# Mutational analysis of a minibinder against a Streptomyces DUF6585 protein

The surface covered by the binder consisted mostly of β-strands, bordered by loops and a short stretch of helix, and mixed arginines with aromatic and small residues. It belonged to a DUF6585 family protein from Streptomyces, of which the sequence used may be a single domain. Binding was never measured, and all structures and outcomes here were computed.

Target sequence: AGAWRLPRTCGGPAARAGARLDLYEHGMTAAVGKRIHVVRFDTTVVRRRWVLCARGVTRALVLVDVDGDRIVLRCGDFGRPARWWPEIRRAVTDAQVPPALAALRRGARLDFGLLWITRDAVGSGRTALRWAQVERIESRNGSVVVRSTGRWQVWATGASGIPNLCVFQALAEHLAGAGRDED

Starting binder, a helical design of 67 residues: MTKEELKEEITSGLFEIYLFLKNDPDLKEDEKENKKAFKALMKQAKKNMSKKEIKAIKKEMKKEAKQ

Folding the sequences together gives this model.
């Protein structure tokens, strides 16, 4: 496979034994320390975290594969986080949204931490809103907020608490907007 | 990065971690690391924000966690 074909955000400040990130169409490899991790975008769980580092604390993506292997990608470990961070989110979204929509159409419930969704509703625990009742799903101050029509606010949770937040947001935008399409 | 952008990033991180710690009891293996990260981020907040601003943030975090 072409290790350096595409990414502009690969490697740390020096492409030496420390950190290297290579993104491919369906997955990525990450060399962190003495290990090389392989992650598929269609099955990974991505979480946004703040993690300790030598300078105090920094943002990171934490990816967990189907085998439970955990990768921590700190913003400072690889060059150009403004490019690779959204690229990973986009790749995960592109890989996971179509099969998630198919599952929803079959009546599945998909869990995103404290939040869950179905074809008909978004909820938390025992409380649910039908998609027509959802006025807004938004991010502010590190929170994801779900607001109901005619209500002040229904749920808020930290973005770090939502696994695959990018997938949740894309699904919610699709499902909340579905009733507004005209033919 | 501007000073206002740094303040927003720190504020966002404090909210994010705090709400996670209060609202996601099933992720115990991350709890210890997240508490440490919260403390470290609070130290950065104290270096970059007034006591009034920090007090307001703490009040808002507690308010949102109870919903």
């Amino acid at each position: 496979a072409g290790a350096w074909r595409l990414p502009r955000t690969c490697g740390g400040p020096a492409a030496r034994a420390g950190a290297r990130l290579d993104l491919y169409e369906h997955g990525m490899t990450a060399a962190v320390g003495k290990r090389i991790h392989v992650v598929r975008f269609d099955t990974t769980v991505v979480r946004r975290r703040w993690v300790l580092c030598a300078r105090g604390v920094t943002r990171a993506l934490v990816l967990v594969d189907v085998d439970g292997d955990r990768i921590v990608l700190r913003c400072g470990d690889f060059g150009r986080p403004a490019r690779w961070w959204p690229e990973i989110r986009r790749a995960v979204t592109d890989a996971q949204v179509p099969p998630a929509l198919a599952a929803l159409r079959r009546g599945a419930r998909l869990d995103f931490g404290l939040l869950w969704i179905t074809r008909d509703a978004v909820g938390s625990g025992r409380t649910a809103l039908r998609w027509a009742q959802v006025e807004r799903i938004e991010s502010r101050n590190g929170s994801v907020v779900v607001r109901s029509t005619g209500r002040w606010q229904v749920w808020a949770t930290g973005a770090s608490g939502i696994p695959n937040l990018c997938v949740f947001q894309a699904l919610a935008e699709h499902l909340a907007g579905a009733g507004r399409d005209e033919d | 990065m501007t000073k206002e952008e740094l303040k927003e990033e720190i504020t966002s991180g404090l909210f994010e971690i705090y709400l996670f710690l209060k609202n996601d009891p099933d992720l115990k293996e991350d709890e210890k690391e997240n508490k440490k990260a919260f403390k470290a981020l609070m130290k950065q907040a104290k270096k970059n924000m007034s006591k009034k601003e920090i007090k307001a943030i703490k009040k808002e975090m507690k308010k949102e966690a109870k919903q």

Each mutant was compared with the parent sequence, meaning the best design up to that point. Mutations were always in the binder, and the residues named as their contact partners belong to the target.

## The first helix and the adjoining loop

The starting design had no reliable placement on the target, so its contacts could not be assigned. The first mutant changed glutamate 9 to tryptophan, glycine 13 to leucine and leucine 19 to serine, all in the first helix. It ranked lower and was discarded. Its placement was also uncertain, leaving no contacts to explain the decline.

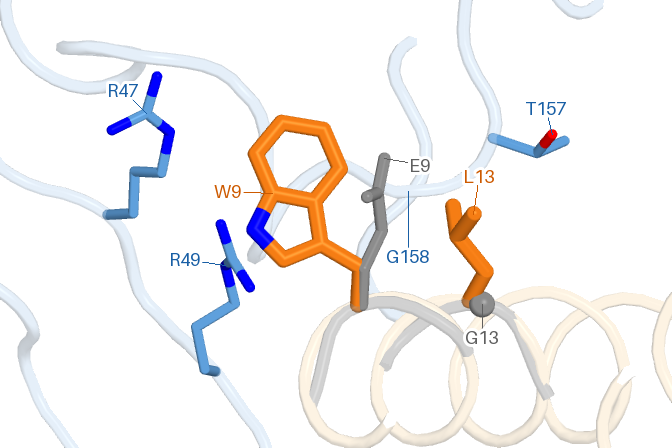
Glutamate 9 to tryptophan and glycine 13 to leucine near target Arg47, Arg49, Thr157 and Gly158, with the old binder laid onto the new pose (old side chains gray, new ones orange, target residues blue). These views use one predicted model apiece and draw its polar contacts as dashes; the description keeps to bonds found in a majority of the models.

In the same unplaced helix, phenylalanine 20 was changed to tyrosine. Computed binding went up, and this mutant became the parent sequence. The binder now had a defined position, with Tyr20 hydrogen-bonded to Arg49 and resting against Arg49, Ser160 and Gly161. The added hydroxyl may have helped settle a binder that had no firm anchor.

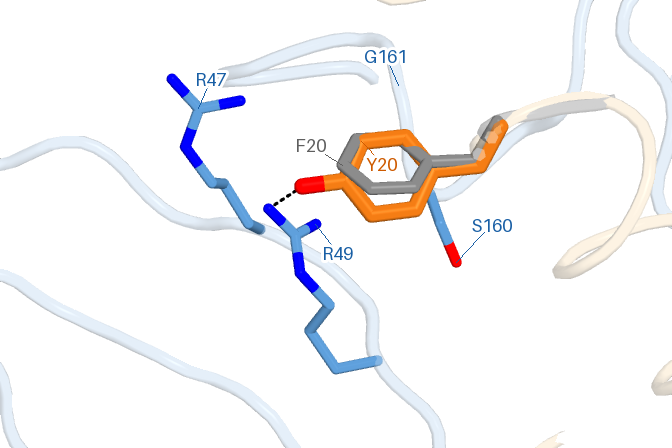
Phenylalanine 20 to tyrosine, with target Arg47, Arg49, Ser160 and Gly161.

Asparagine 23, which lay against Leu114 in a target loop, was changed to tyrosine. The ranking held level, and the mutation was not kept. Tyr23 made no consistent contact and the binder sat differently, so the result said little about how a ring would fit the original site.

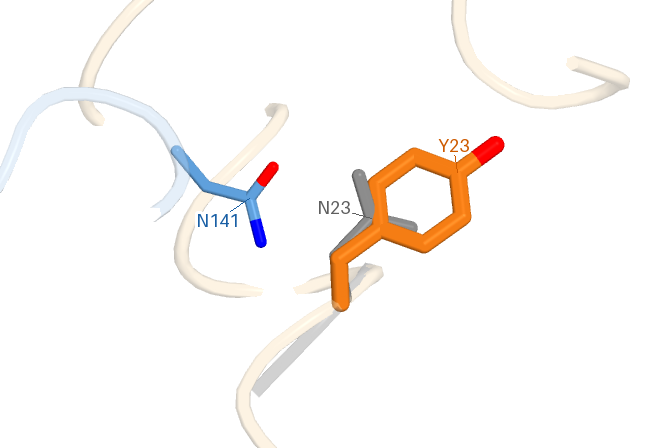
Asparagine 23 to tyrosine near target Asn141, with the old binder laid onto the new pose.

Phenylalanine 15, in contact with the loop residue Asn141, was changed to leucine. This was predicted to diminish binding and was rejected. The binder lost its defined position, perhaps because a branched side chain could not replace the flat ring against Asn141.

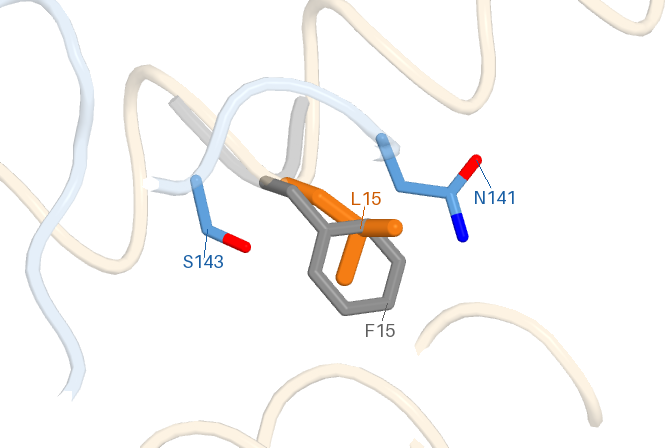
Phenylalanine 15 to leucine, with target Asn141 and Ser143.

Another mutant combined phenylalanine 15 to tryptophan, proline 25 to arginine and glutamine 67 to asparagine. Phe15 had touched Asn141 and the loop residue Pro25 had touched Leu114, while the terminal Gln67 had no regular partner. Computed binding fell sharply, and the parent sequence stood. No dependable pose remained. An oversized ring or a loosened loop could have been responsible, but the effects were not separable.

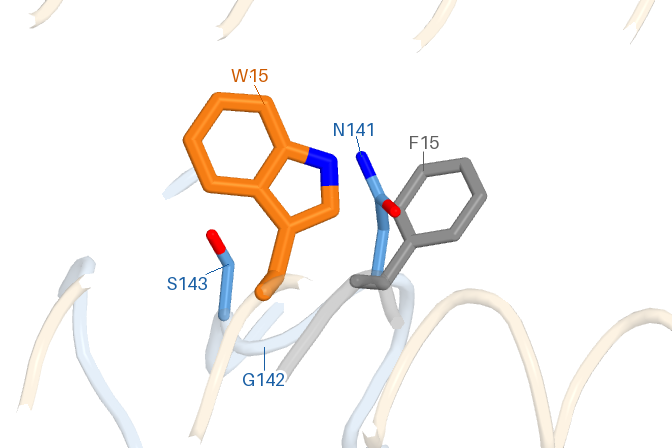
Phenylalanine 15 to tryptophan, with target Asn141, Gly142 and Ser143.

Glutamate 16 to threonine was paired with aspartate 24 to glutamine. Glu16 had formed a salt bridge with Arg48, hydrogen-bonded to Trp50 and to Ser160, including its backbone, and lain against Gly142 and Ala159. Asp24, in the loop, had only grazed Leu114 and Gly161. The mutant was predicted to bind worse and was set aside. It could not be placed reliably, plausibly because the carboxylate at 16 was gone, although the other mutation may have contributed.

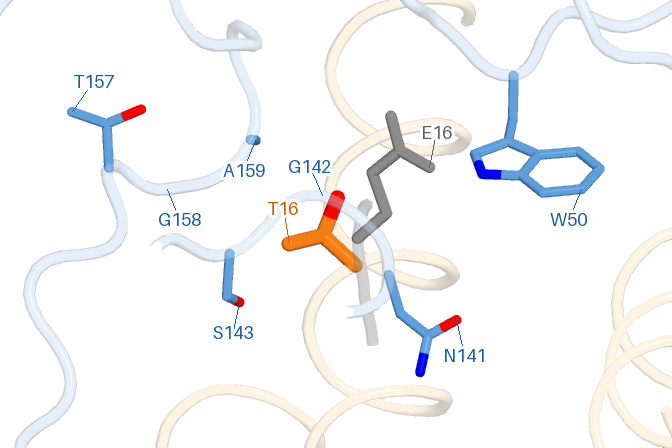
Glutamate 16 to threonine, with target Trp50, Asn141 to Ser143 and Thr157 to Ala159.

## The second helix and the region around target Trp50

Alanine 40, which sat against Val57 from the second helix, was changed to arginine. The mutant ranked lower and was dropped. Its pose was unresolved, and a long, charged side chain was probably a poor match for a close hydrophobic contact on an arginine-rich surface.

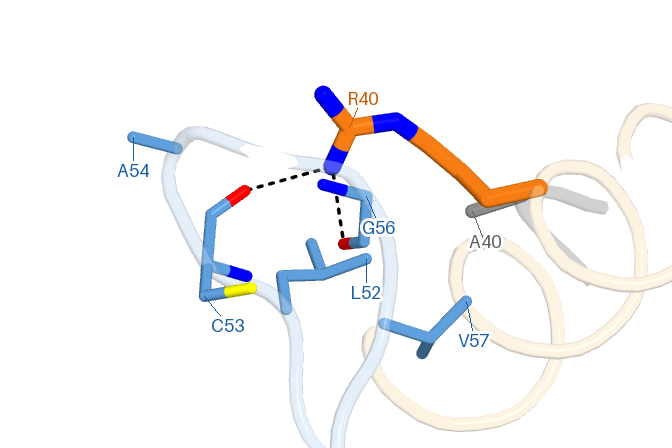
Alanine 40 to arginine, with target Leu52, Cys53, Ala54, Gly56 and Val57.

The next mutant changed glutamate 16 to aspartate, asparagine 34 to aspartate and glutamine 44 to methionine. Glu16 held the polar network described above. In the second helix, Asn34 had brushed Arg49, and Gln44 had brushed Arg55 and Val57. Computed binding went up substantially, and all three mutations were carried forward.

Asp16 gave up the Arg48 salt bridge but kept hydrogen bonds to Trp50 and Ser160, added one to the Ala159 backbone and gained contact with Gly158. Asp34 formed a salt bridge with Arg49, whereas Met44 only skimmed Val57. Elsewhere, Glu64 came against Ala156 and Ala40 left Val57. A short carboxylate suits backbone amides at the start of a helix, and an acid complements arginine, so either aspartate could have helped, though neither was tested alone.

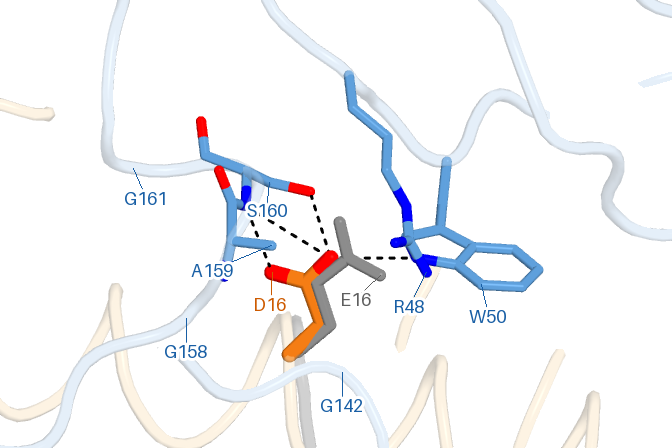
Glutamate 16 to aspartate, with target Arg48, Trp50, Gly142 and Gly158 to Gly161.

Aspartate 16 to tryptophan was then combined with leucine 41 to methionine and glutamate 64 to methionine. Asp16 had made the hydrogen bonds just described, Leu41 had touched Val57, and Glu64, in the third helix, had hydrogen-bonded to Ser143 and touched Ala156. The mutant was predicted to bind far worse and was not retained. No reliable pose was found. Putting a bulky ring in the tight polar site at 16 was the likeliest cause, but the methionines could not be excluded.

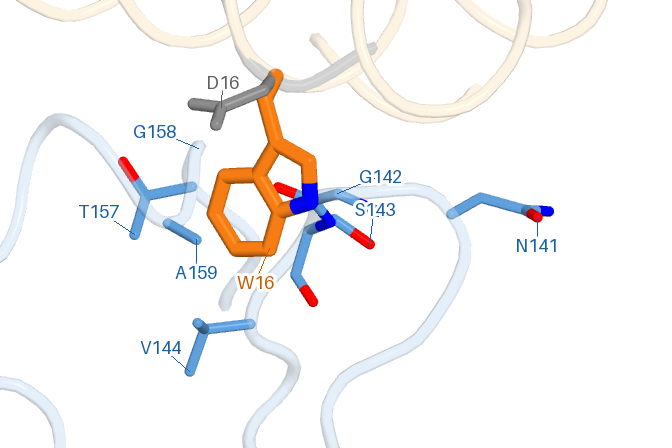
Aspartate 16 to tryptophan near target Asn141 to Val144 and Thr157 to Ala159, with the mutant laid onto the parent's pose.

## The C-terminus and the first helix

Glutamine 67, now lying against Val154, was changed to asparagine alone. Computed binding was essentially unchanged, and glutamine stayed. Asn67 touched Gln153 instead, suggesting that the chain end could trade one peripheral contact for another.

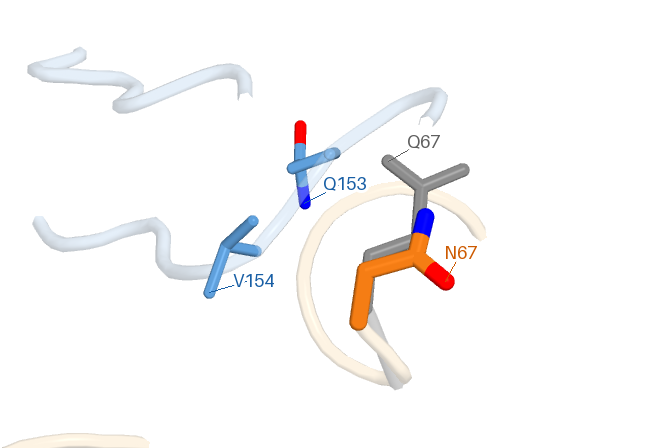
Glutamine 67 to asparagine, with target Gln153 and Val154.

Glutamate 9, which had rested on Trp50 and formed a salt bridge with Arg59, was changed to phenylalanine. The mutation was predicted to boost binding and entered the parent sequence. Phe9 lay against both Trp50 and Arg59, while Ser12 gained contact with Trp50 and Glu64 moved off Ala156. A ring covering the indole and the arginine side chain was apparently worth more than the salt bridge. The earlier tryptophan at 9 had come with other mutations in an unplaced binder, so it offered no fair comparison.

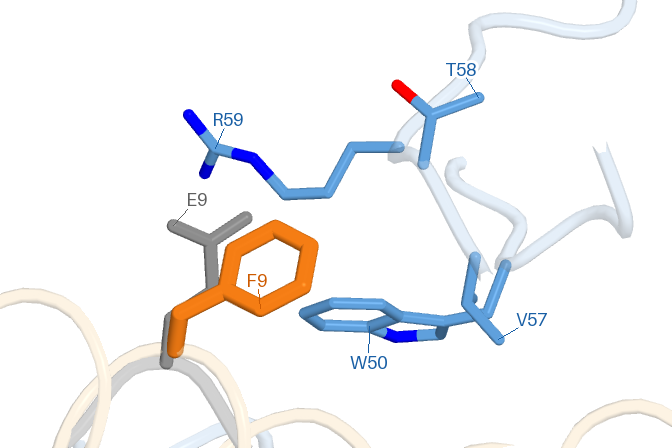
Glutamate 9 to phenylalanine, with target Trp50, Val57, Thr58 and Arg59.

Leucine 41 to valine was tested with glutamine 67 to tryptophan. Leu41 had contacted Val57, and Gln67 had only skirted Val154 and Trp155. The mutant ranked about level, and neither mutation was kept. Val41 still reached Val57, although Met44 no longer did. Trp67 spread over Val154, Trp155 and Ala156 and hydrogen-bonded to the Ala156 backbone. These terminal contacts may have been worth little, or offset by losses at Val57.

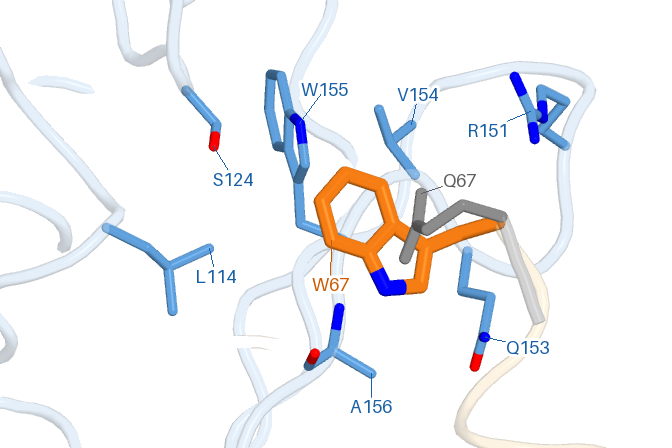
Glutamine 67 to tryptophan, with target Leu114, Ser124, Arg151 and Gln153 to Ala156.

Tyrosine 20, by then touching Ser160 and Gly161 without its hydrogen bond to Arg49, was changed back to phenylalanine. Computed binding hardly moved, and tyrosine remained. Phe20 made the same contacts, and Asp30 came against Arg49. The hydroxyl had seemingly become dispensable, possibly because Asp34 now engaged that arginine.

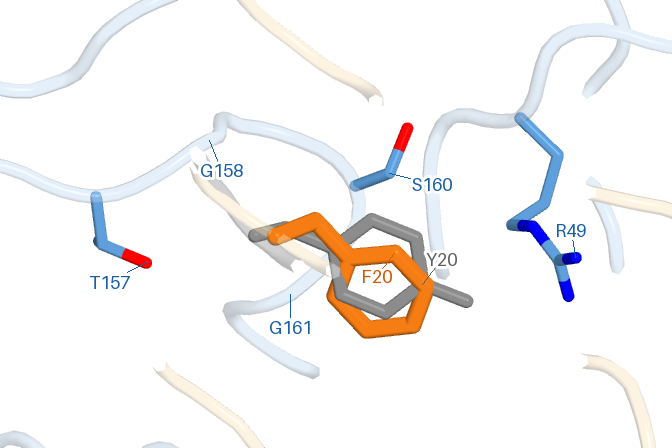
Tyrosine 20 to phenylalanine, with target Arg49, Thr157, Gly158, Ser160 and Gly161.

## Contacts with target Arg49 and Ala156

Aspartate 30 to tyrosine was combined with glutamate 64 to leucine. Asp30, in the second helix, had formed salt bridges with Arg49 and Arg70, while Glu64 had made only glancing contact with Ser143 and Ala156. The pair ranked higher and was adopted. Tyr30 lay against Arg49, and Leu64 against Ala156. Asn23 gained a hydrogen bond to Thr157 and Asp26 a salt bridge with Arg47, while Asp24 left Leu114. Better packing at either mutated position, or these neighboring adjustments, could have accounted for the gain.

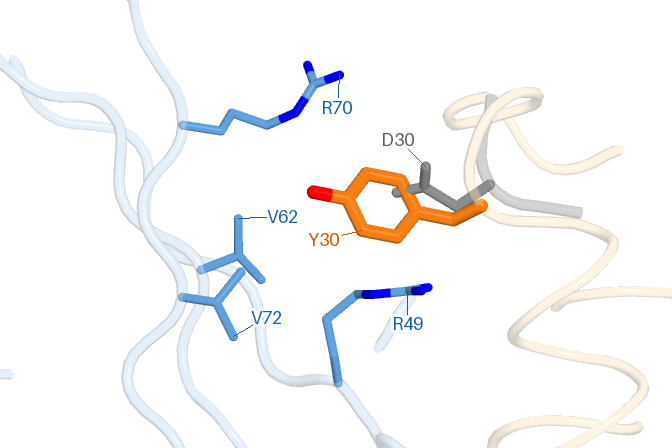
Aspartate 30 to tyrosine, with target Arg49, Val62, Arg70 and Val72.

Asparagine 23, now touching Leu114 and hydrogen-bonded to Thr157 and the Ala156 backbone, was changed to leucine. Computed binding went down, so asparagine was retained. Leu23 scarcely reached those residues, and Asp26 and Leu27 lost their contacts with Arg47, although Asp24 returned to Leu114. The amide probably held this end of the helix in place. Its hydrogen bonds had not yet formed when tyrosine was tolerated here.

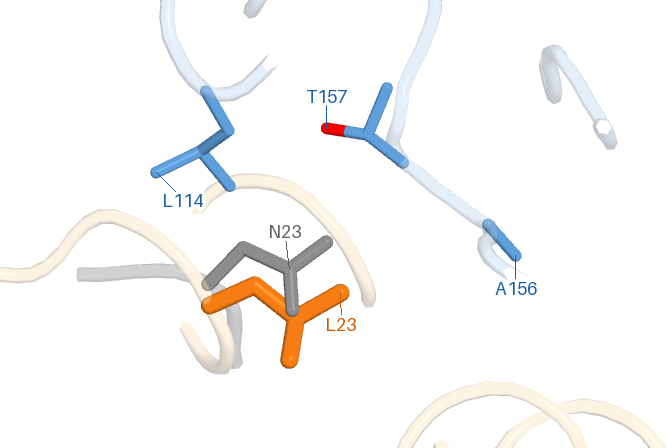
Asparagine 23 to leucine, with target Leu114, Ala156 and Thr157.

## The complete interface

The best design carried Phe9, Asp16, Tyr20, Tyr30, Asp34, Met44 and Leu64 as its changes. It was predicted to bind far better than the starting design, and its interface was modelled with confidence.

Final sequence: MTKEELKEFITSGLFDIYLYLKNDPDLKEYEKEDKKAFKALMKMAKKNMSKKEIKAIKKEMKKLAKQ

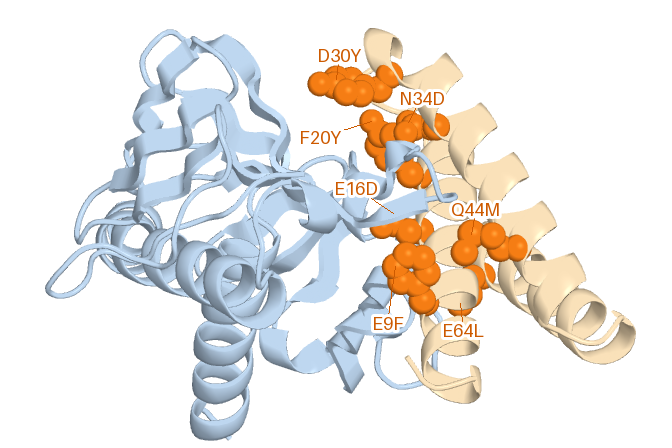
The whole final complex, with the target pale blue, the binder pale orange and side chains that differ from the start as orange spheres.

The predictions favored a first helix that carried most of the interface. It called for a short acid at 16 to hydrogen-bond with target Trp50, Ala159 and Ser160, phenylalanine at 9 over Trp50, Val57 and Arg59, and phenylalanine at 15 against Asn141. An aromatic ring at 20 covered Ser160 and Gly161, and asparagine at 23 bonded to Ala156 and Thr157.

Around this core, the favored design met the target's arginines with acids and a ring: Asp26 at Arg47, Glu29 at Arg70, and Asp34 and Tyr30 at Arg49. Leu41 and Leu64 supplied hydrophobic contacts with Val57 and Ala156. These assignments were less certain, since none was tested alone, and position 67 appeared to matter little. The predictions argued against leucine at 15 or 23, arginine at 40 and, on the evidence of combined mutants only, tryptophan at 15 or loss of the carboxylate at 16.